# Mutating an antibody Fv against ribosomal protein bL9

The target is bL9, a protein of the large ribosomal subunit, from the Parcubacteria group. The site in question spans several strands, nearby loops and a short stretch of helix, and mixes charged side chains with aromatic and aliphatic ones.

Target sequence: MKVILLQDIRNIGKKNEIKNVSDGYARNFLFPSALAKSATASGMKELEKDKARLEKEDEATKKHLVEISRLLNDRHIEFSLKTGERGEVFGSITKDAISKALRDTGWLGKERVEIKIAHPLKELGEHYVNIDLKRGIAAKLKVVLLPQQ

Starting Fv: VH: DVQLQESGPSLVKPSQTLSLTCSVTGDSIDDYVVSWIRKFPGNRLEYMGYVYSTDRAYYNPSLKSRISITRDTSKNQYYLDLNSVTTEDTATYYCANRNRMYWGQGTLVTVSA VL: DIVLTQSPATLSVTPGNSVSLSCRASQSIRFHLHWYQQKSHESPRLLIKYAKYLVSGIPSRFSGSGSGTDFTLSINSVETEDFGMYFCQQSLGNIYTFGGGTKLEIK

Predicted structure:
Amino acid sequence: MKVILLQDIRNIGKKNEIKNVSDGYARNFLFPSALAKSATASGMKELEKDKARLEKEDEATKKHLVEISRLLNDRHIEFSLKTGERGEVFGSITKDAISKALRDTGWLGKERVEIKIAHPLKELGEHYVNIDLKRGIAAKLKVVLLPQQ
Amino acid sequence: DVQLQESGPSLVKPSQTLSLTCSVTGDSIDDYVVSWIRKFPGNRLEYMGYVYSTDRAYYNPSLKSRISITRDTSKNQYYLDLNSVTTEDTATYYCANRNRMYWGQGTLVTVSA
Amino acid sequence: DIVLTQSPATLSVTPGNSVSLSCRASQSIRFHLHWYQQKSHESPRLLIKYAKYLVSGIPSRFSGSGSGTDFTLSINSVETEDFGMYFCQQSLGNIYTFGGGTKLEIK
Repeated sequence: MKVILLQDIRNIGKKNEIKNVSDGYARNFLFPSALAKSATASGMKELEKDKARLEKEDEATKKHLVEISRLLNDRHIEFSLKTGERGEVFGSITKDAISKALRDTGWLGKERVEIKIAHPLKELGEHYVNIDLKRGIAAKLKVVLLPQQ
Repeated sequence: DVQLQESGPSLVKPSQTLSLTCSVTGDSIDDYVVSWIRKFPGNRLEYMGYVYSTDRAYYNPSLKSRISITRDTSKNQYYLDLNSVTTEDTATYYCANRNRMYWGQGTLVTVSA
Repeated sequence: DIVLTQSPATLSVTPGNSVSLSCRASQSIRFHLHWYQQKSHESPRLLIKYAKYLVSGIPSRFSGSGSGTDFTLSINSVETEDFGMYFCQQSLGNIYTFGGGTKLEIK
């Protein structure tokens, strides 16, 4: 019988795929375990409706992330750090510090991002930090390290 | 180590477009923000602008209608185009790393009939 | 917008003596002021960043001071290799500006 998978099932398929399985496997395992449901005309119509909704939500999210990317590319954040006579910085700016500062701006709204730095920032001046917004969307944020007055 | 090298014509006629290339070697281009700066006869320096992330550029207002700064990250190259040049655009042109304040060796461009 | 005025335009000095070069901003730039040296046929070299922080590899006879609108580059006991042009530069905004320069020459 044809079934609609309700989650990823190893060696069977992915969530929301339609698969042809034995009647016994469906009735005695998949349906009782809530791993799949029968691919009736009503069930397939509901699947198509859910797919359309998810696609619309995904496209809205991508559009929002593109807008955030444009905003981030246009803005900067600053940090003040204790500094020695030769410009050596005492301490450093971690990805967590950058992430907190970004959240405090409100520019991200509810979106979560990944700060792409290999090492904490330790030099005075401008740093252009790659931000992964997910879904193939990225930004470059200017982060400025200044001497503490 | 990072090196910046300016290249392009040394002589351009008035009303033409001056086009220069900055080639960057020895570092990741994704973290590189390149500025263009020129030095006139008489030692006056002028910051022309820089390119910031994908195609986002910031220009000196005195040049805004004539200047374009672009980049090609696949080639590690940055480009300066200055339209409608006059003899007053005769200068030594430098590209520089904006973040680390490190300059290329410069190229003299003369605008003459 | 932000004009940097350097003085004097030329400074003649005998090696071994000390000098001070002035840079004045038309408005407060806090500490966003940097000093460069440019010798004949060379590119500018950064000496001092953020008014007073000496760049690695620059001799300790160079020092910077000031904040707001008034800035000074000092060279203690000038050496023959120090002759050339000196520029100040502000980095407060996206578009940097430079001072007109001071020529340091042998007396």

Numbering is sequential along each chain, not by an antibody scheme. Binder residues are marked VH or VL, and unmarked residues are the target's. Every structure and every effect on binding here comes from computation, not experiment. Each variant is built on the current lead, the best design so far, and compared with it.

## Aspartate in place of VL Asn94

VL Asn94, in CDR-L3, hydrogen-bonds to Lys142. If we introduce aspartate, predicted binding holds steady, and the starting design remains the current lead. The hydrogen bond becomes a salt bridge, whose added attraction may be offset by the cost of stripping water from the charges.

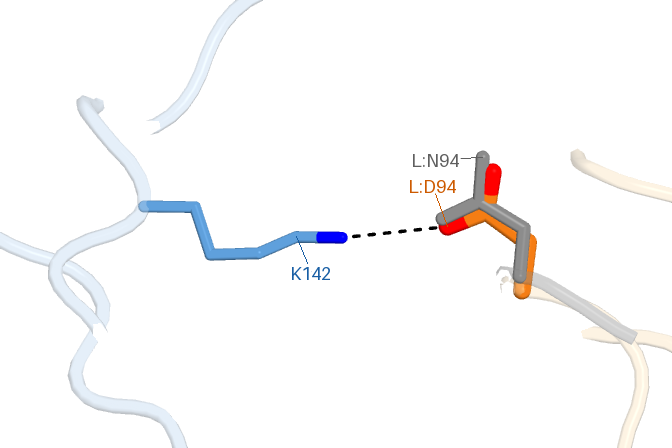
Aspartate (orange) in place of VL Asn94 (gray), with the target's Lys142 (blue). Here and below, any dashes link polar atoms that lie close in one sampled model; only those that persist from model to model count as bonds in the text.

## Proline in place of VH Val33, glutamine in place of VH Asn99

Both original residues, in CDR-H1 and CDR-H3 respectively, rest against Tyr128. The computed call for this pair is flat binding, so neither mutation is kept. Proline maintains the contact, while glutamine only grazes Glu126, His127 and Tyr128. New hydrogen bonds elsewhere may compensate for the looser packing.

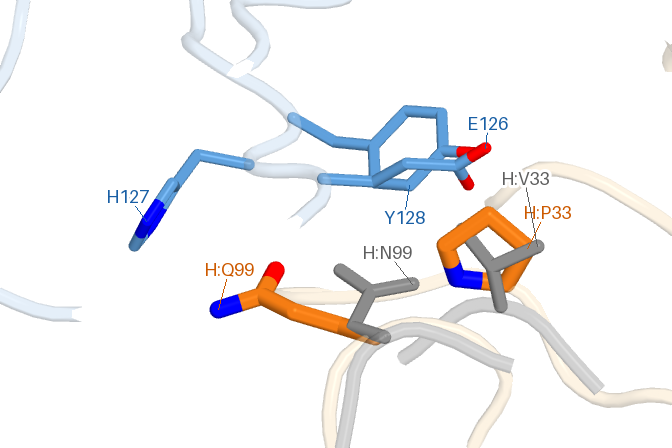
Proline in place of VH Val33 and glutamine in place of VH Asn99, with Glu126, His127 and Tyr128.

## Aspartate in place of VH Asn99, glutamate in place of VL Phe31

VH Asn99 contacts Tyr128, and VL Phe31 in CDR-L1 lies against Leu146, Pro147 and Gln149. Taken together, these mutations appear to disfavor binding in the model and are dropped. Aspartate finds no lasting partner, and glutamate merely brushes Gln149. A carboxylate probably covers this largely nonpolar patch poorly, though either mutation could be responsible.

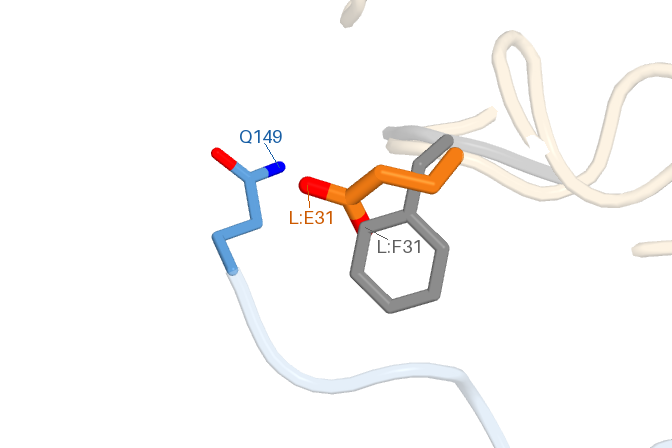
Glutamate in place of VL Phe31, with Gln149 and the old binder laid onto the new pose.

## Alanine in place of VL Leu54

VL Leu54, in CDR-L2, leans on Arg86 and shares a backbone hydrogen bond with Glu85. The alanine variant yields parity in predicted affinity and is not adopted. Both contacts disappear, but VH Tyr58 and VL Tyr53 gain hydrogen bonds to Asp74 and Thr83 respectively, perhaps balancing the loss.

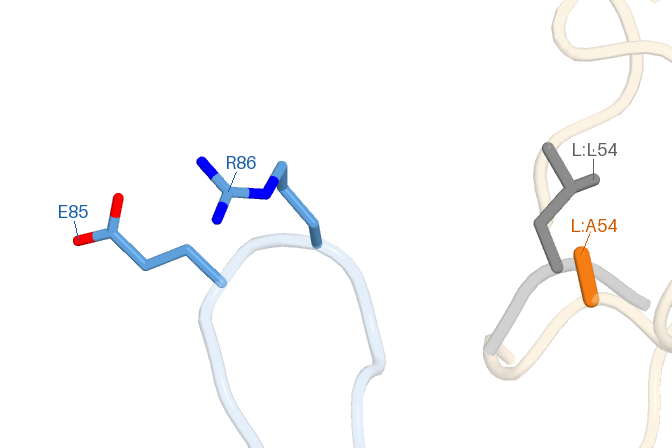
Alanine in place of VL Leu54, with Glu85 and Arg86.

## Isoleucine in place of VL Leu54

The same leucine, contacting Glu85 and Arg86, now gives way to its beta-branched isomer. With isoleucine introduced, we see steady predicted binding, and leucine stays. The new residue loses the backbone bond and hardly reaches Arg86. Together with alanine, this suggests that leucine's contacts are dispensable.

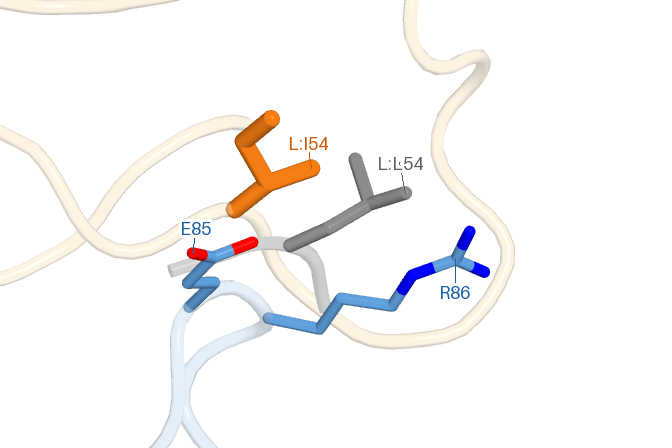
Isoleucine in place of VL Leu54, with Glu85 and Arg86.

## Valine in place of VL Arg30, isoleucine in place of VL Lys49

VL Arg30 in CDR-L1 has no stable target contact, and the framework residue VL Lys49 just skims Gly87. Here the call is that predicted binding is sharply down, and both mutations are discarded. The variant cannot be placed reliably on the target, so contacts offer no explanation. Losing two positive charges might weaken attraction to the site's acidic residues, or the loops might shift.

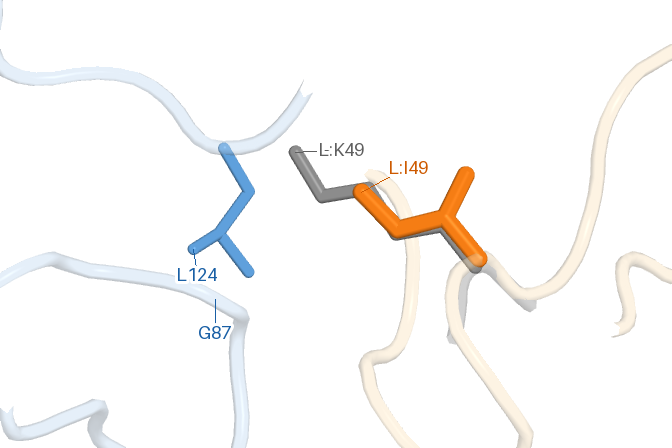
Isoleucine in place of VL Lys49, with Gly87 and Leu124 and the variant laid onto the earlier design's pose.

## Threonine in place of VH Asn99, tryptophan in place of VL Tyr96

VH Asn99 sits against Tyr128, while VL Tyr96 in CDR-L3 has only glancing contact with Glu126. Taken as a pair, the mutations are predicted to favor binding, and this variant becomes the current lead.

Threonine hydrogen-bonds to the backbone of Glu126 and nestles against that residue and His127. Elsewhere, VH Asp31, VH Arg98 and VH Arg100 gain contacts with Asn130, Tyr128 and Glu123 respectively. A better-seated CDR-H3 is a plausible reason. Tryptophan makes no persistent target contact but could act indirectly, so the credit cannot be divided.

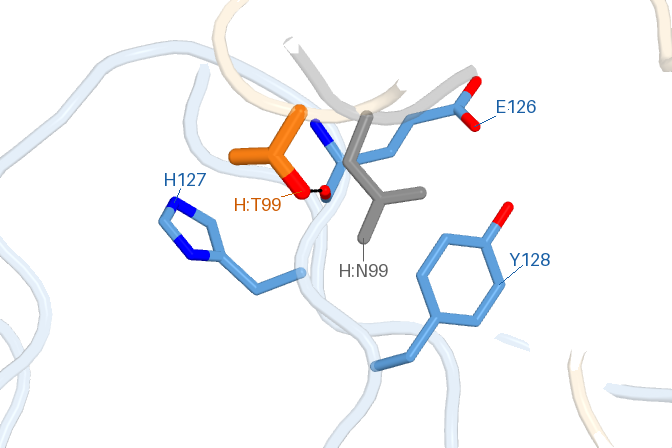
Threonine in place of VH Asn99, with Glu126, His127 and Tyr128.

## Aspartate in place of VL Asn94, on the new lead

VL Asn94 still hydrogen-bonds to Lys142. The aspartate variant again comes out level in predicted affinity and is set aside. The salt bridge to Lys142 forms, but VH Asp31 loses its bonds to Asn130 and Lys140, so the changes may cancel.

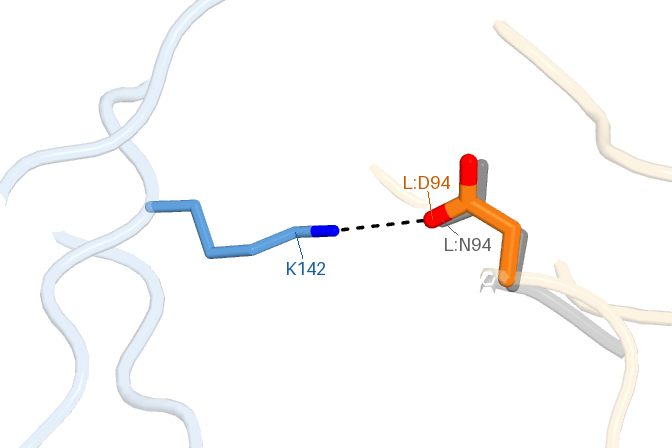
Aspartate in place of VL Asn94, with Lys142.

## Tyrosine in place of VL Phe31

VL Phe31 covers Leu146, Pro147 and Gln149. If we introduce tyrosine, modelled binding is about the same, and phenylalanine stays. Tyrosine covers the same three residues, suggesting that the ring does the work and the hydroxyl adds little.

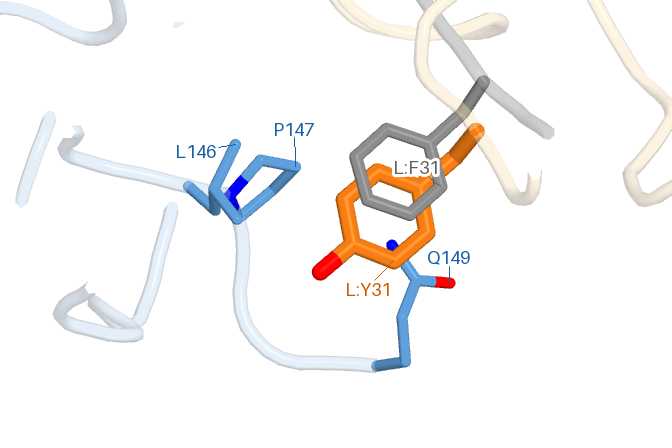
Tyrosine in place of VL Phe31, with Leu146, Pro147 and Gln149.

## Tyrosine in place of VH Arg100

VH Arg100, in CDR-H3, lies along Glu123 and forms a salt bridge with it. The prediction for tyrosine is flat binding, so arginine is retained. The ring still presses against Glu123, while VH Tyr52 trades its backbone partner Asn73 for Lys140 and Lys142. The salt bridge seems replaceable, at least when packing survives.

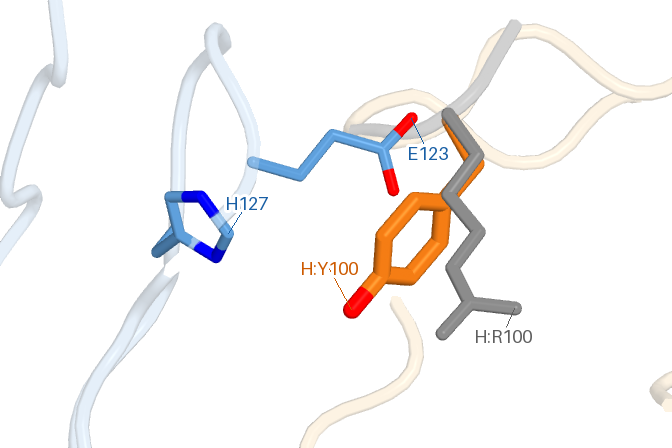
Tyrosine in place of VH Arg100, with Glu123 and His127.

## Arginine in place of VL His32

VL His32, in CDR-L1, only just reaches Leu146. Taken on its own, arginine appears to favor binding in the model, and it joins the current lead. It forms a salt bridge with Glu126, which VH Arg98 also engages, and several other contacts shift. A longer, reliably positive side chain probably suits this acidic spot better than a mostly neutral histidine.

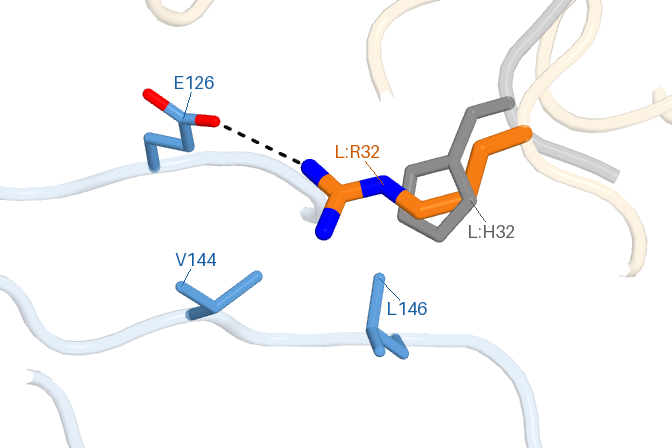
Arginine in place of VL His32, with Glu126, Val144 and Leu146.

## Arginine in place of VH Tyr58

VH Tyr58, in CDR-H2, makes marginal contact with Asp74 on the helix. The arginine variant brings a predicted affinity gain and becomes the current lead. Arginine forms a salt bridge with Asp74 and a hydrogen bond to the backbone of Asn73. Its guanidinium group likely helps by supplying both charge and hydrogen-bond donors.

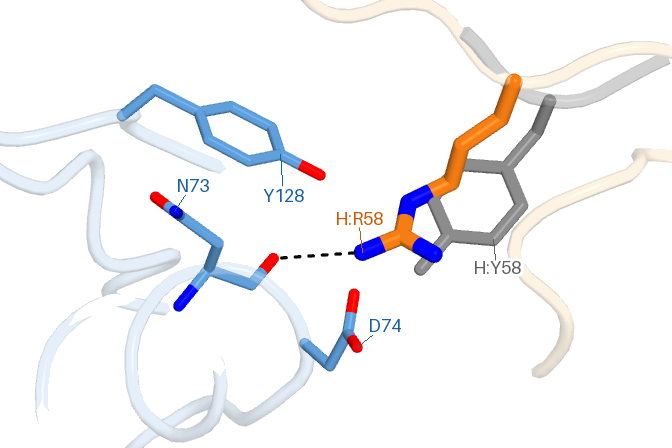
Arginine in place of VH Tyr58, with Asn73, Asp74 and Tyr128.

## Serine in place of VL Gly93

VL Gly93, in CDR-L3, has no consistent contact with the target. If we put serine here, expected binding stays level, and glycine is kept. Serine finds no partner either, probably because it lies too far from the surface.

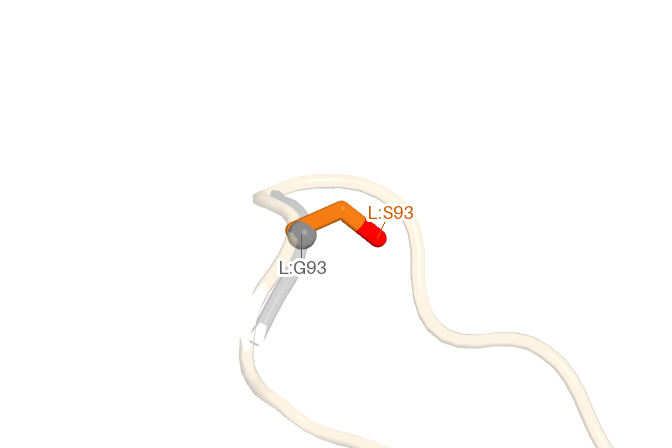
Serine in place of VL Gly93, with no target residue close enough to show.

## Lysine in place of VL Arg32, serine in place of VL Gly93

VL Arg32 pairs with Glu126 and rests on Leu146, while VL Gly93 remains unengaged. The computed call is flat binding, leaving the current lead unchanged. Lysine keeps the Leu146 contact but bridges to Glu78 instead, and serine again has no partner. A long, positive side chain can apparently use either glutamate.

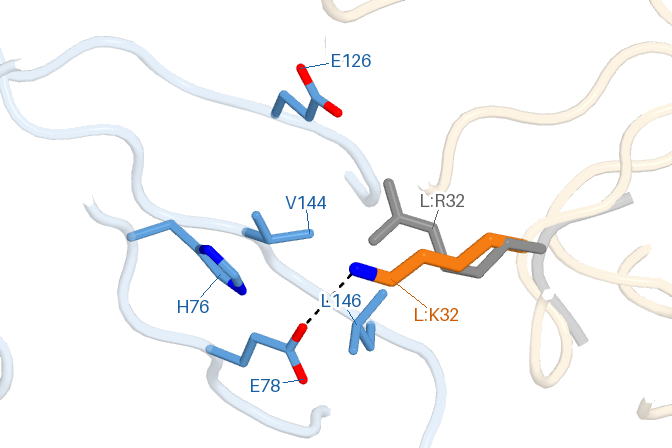
Lysine in place of VL Arg32, with His76, Glu78, Glu126, Val144 and Leu146.

## Methionine in place of both VH Asp31 and VH Tyr52

VH Asp31 in CDR-H1 forms a salt bridge with Lys140, and VH Tyr52 in CDR-H2 fits against Tyr128 and Lys140. Together, the methionines are predicted to disfavor binding and are rejected. The first only brushes Ile117, Leu121 and Tyr128, and the second holds Tyr128 alone. VH Ser53 also loses Lys140. Releasing that lysine is a likely cause, though neither mutation is tested separately.

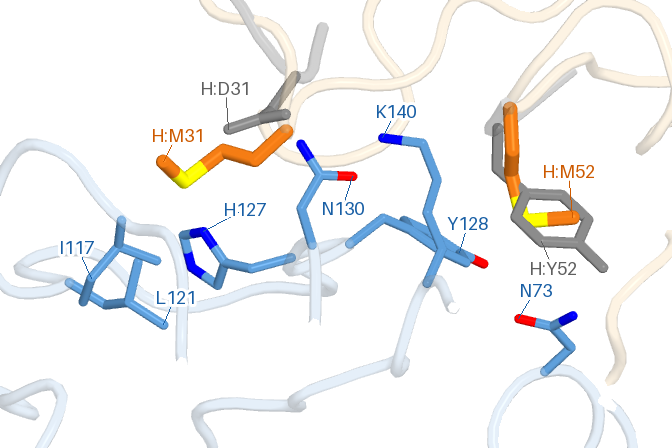
Methionine in place of VH Asp31 and VH Tyr52, with target residues including Ile117, Leu121, Tyr128 and Lys140.

## Alanine in place of VH Thr99, serine in place of VH Arg100

VH Thr99 sits against Gly125 and Glu126 and hydrogen-bonds to the latter's backbone, while VH Arg100 pairs with Glu123. This variant shows a loss in predicted affinity and is not kept. Alanine scarcely meets Glu126, and serine makes no lasting contact. Shortening both side chains probably removes too much of CDR-H3's packing and polar bonding at once.

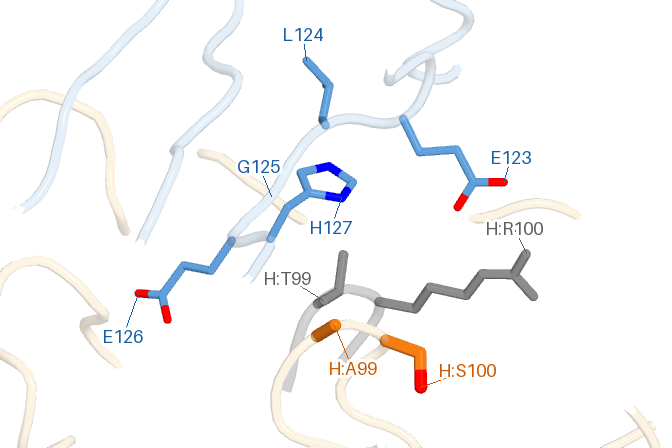
Alanine in place of VH Thr99 and serine in place of VH Arg100, with Glu123 through His127.

## The final design and what the target wants

The best design carries threonine in place of VH Asn99, tryptophan in place of VL Tyr96, and arginine in place of both VL His32 and VH Tyr58. Its predicted binding is far better than the starting design's, and its interface is modelled with confidence.

Final Fv: VH: DVQLQESGPSLVKPSQTLSLTCSVTGDSIDDYVVSWIRKFPGNRLEYMGYVYSTDRARYNPSLKSRISITRDTSKNQYYLDLNSVTTEDTATYYCANRTRMYWGQGTLVTVSA VL: DIVLTQSPATLSVTPGNSVSLSCRASQSIRFRLHWYQQKSHESPRLLIKYAKYLVSGIPSRFSGSGSGTDFTLSINSVETEDFGMYFCQQSLGNIWTFGGGTKLEIK

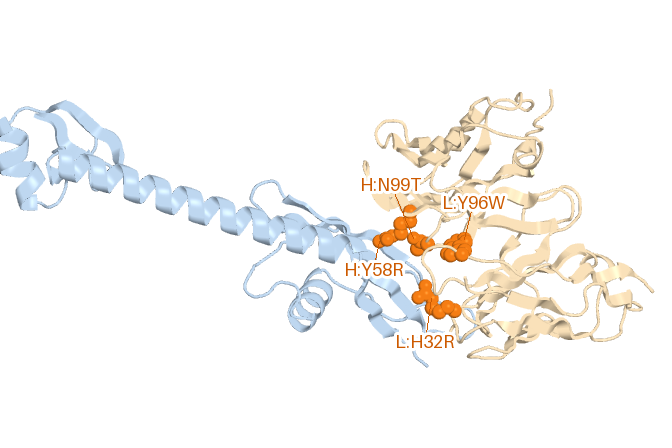
The final complex, with the target pale blue, the binder pale orange and the mutated side chains as orange spheres.

The predictions most clearly favor long, positive side chains facing the target's acids: arginine at VH position 58 for Asp74, and arginine or lysine at VL position 32 for Glu126 or Glu78. They also favor VH Thr99 against the Glu126 backbone, a gain seen only in combination with VL Trp96. Beside it, VH position 100 can meet Glu123 with arginine or tyrosine.

Aromatic rings supply much of the modelled packing. Phenylalanine or tyrosine at VL position 31 joins VL Tyr50 over Leu146 and Pro147, while VH Tyr50 and VH Tyr52 meet Tyr128. Nearby, the acidic VH Asp31 pairs with Lys140.

The changes to avoid were all made in pairs: acids at VH position 99 and VL position 31, methionines replacing the partners of Lys140, small residues at VH positions 99 and 100, and above all branched hydrophobic residues replacing VL Arg30 and VL Lys49. The mutations tried at VL positions 54, 93 and 94 make little predicted difference, even when they add a salt bridge.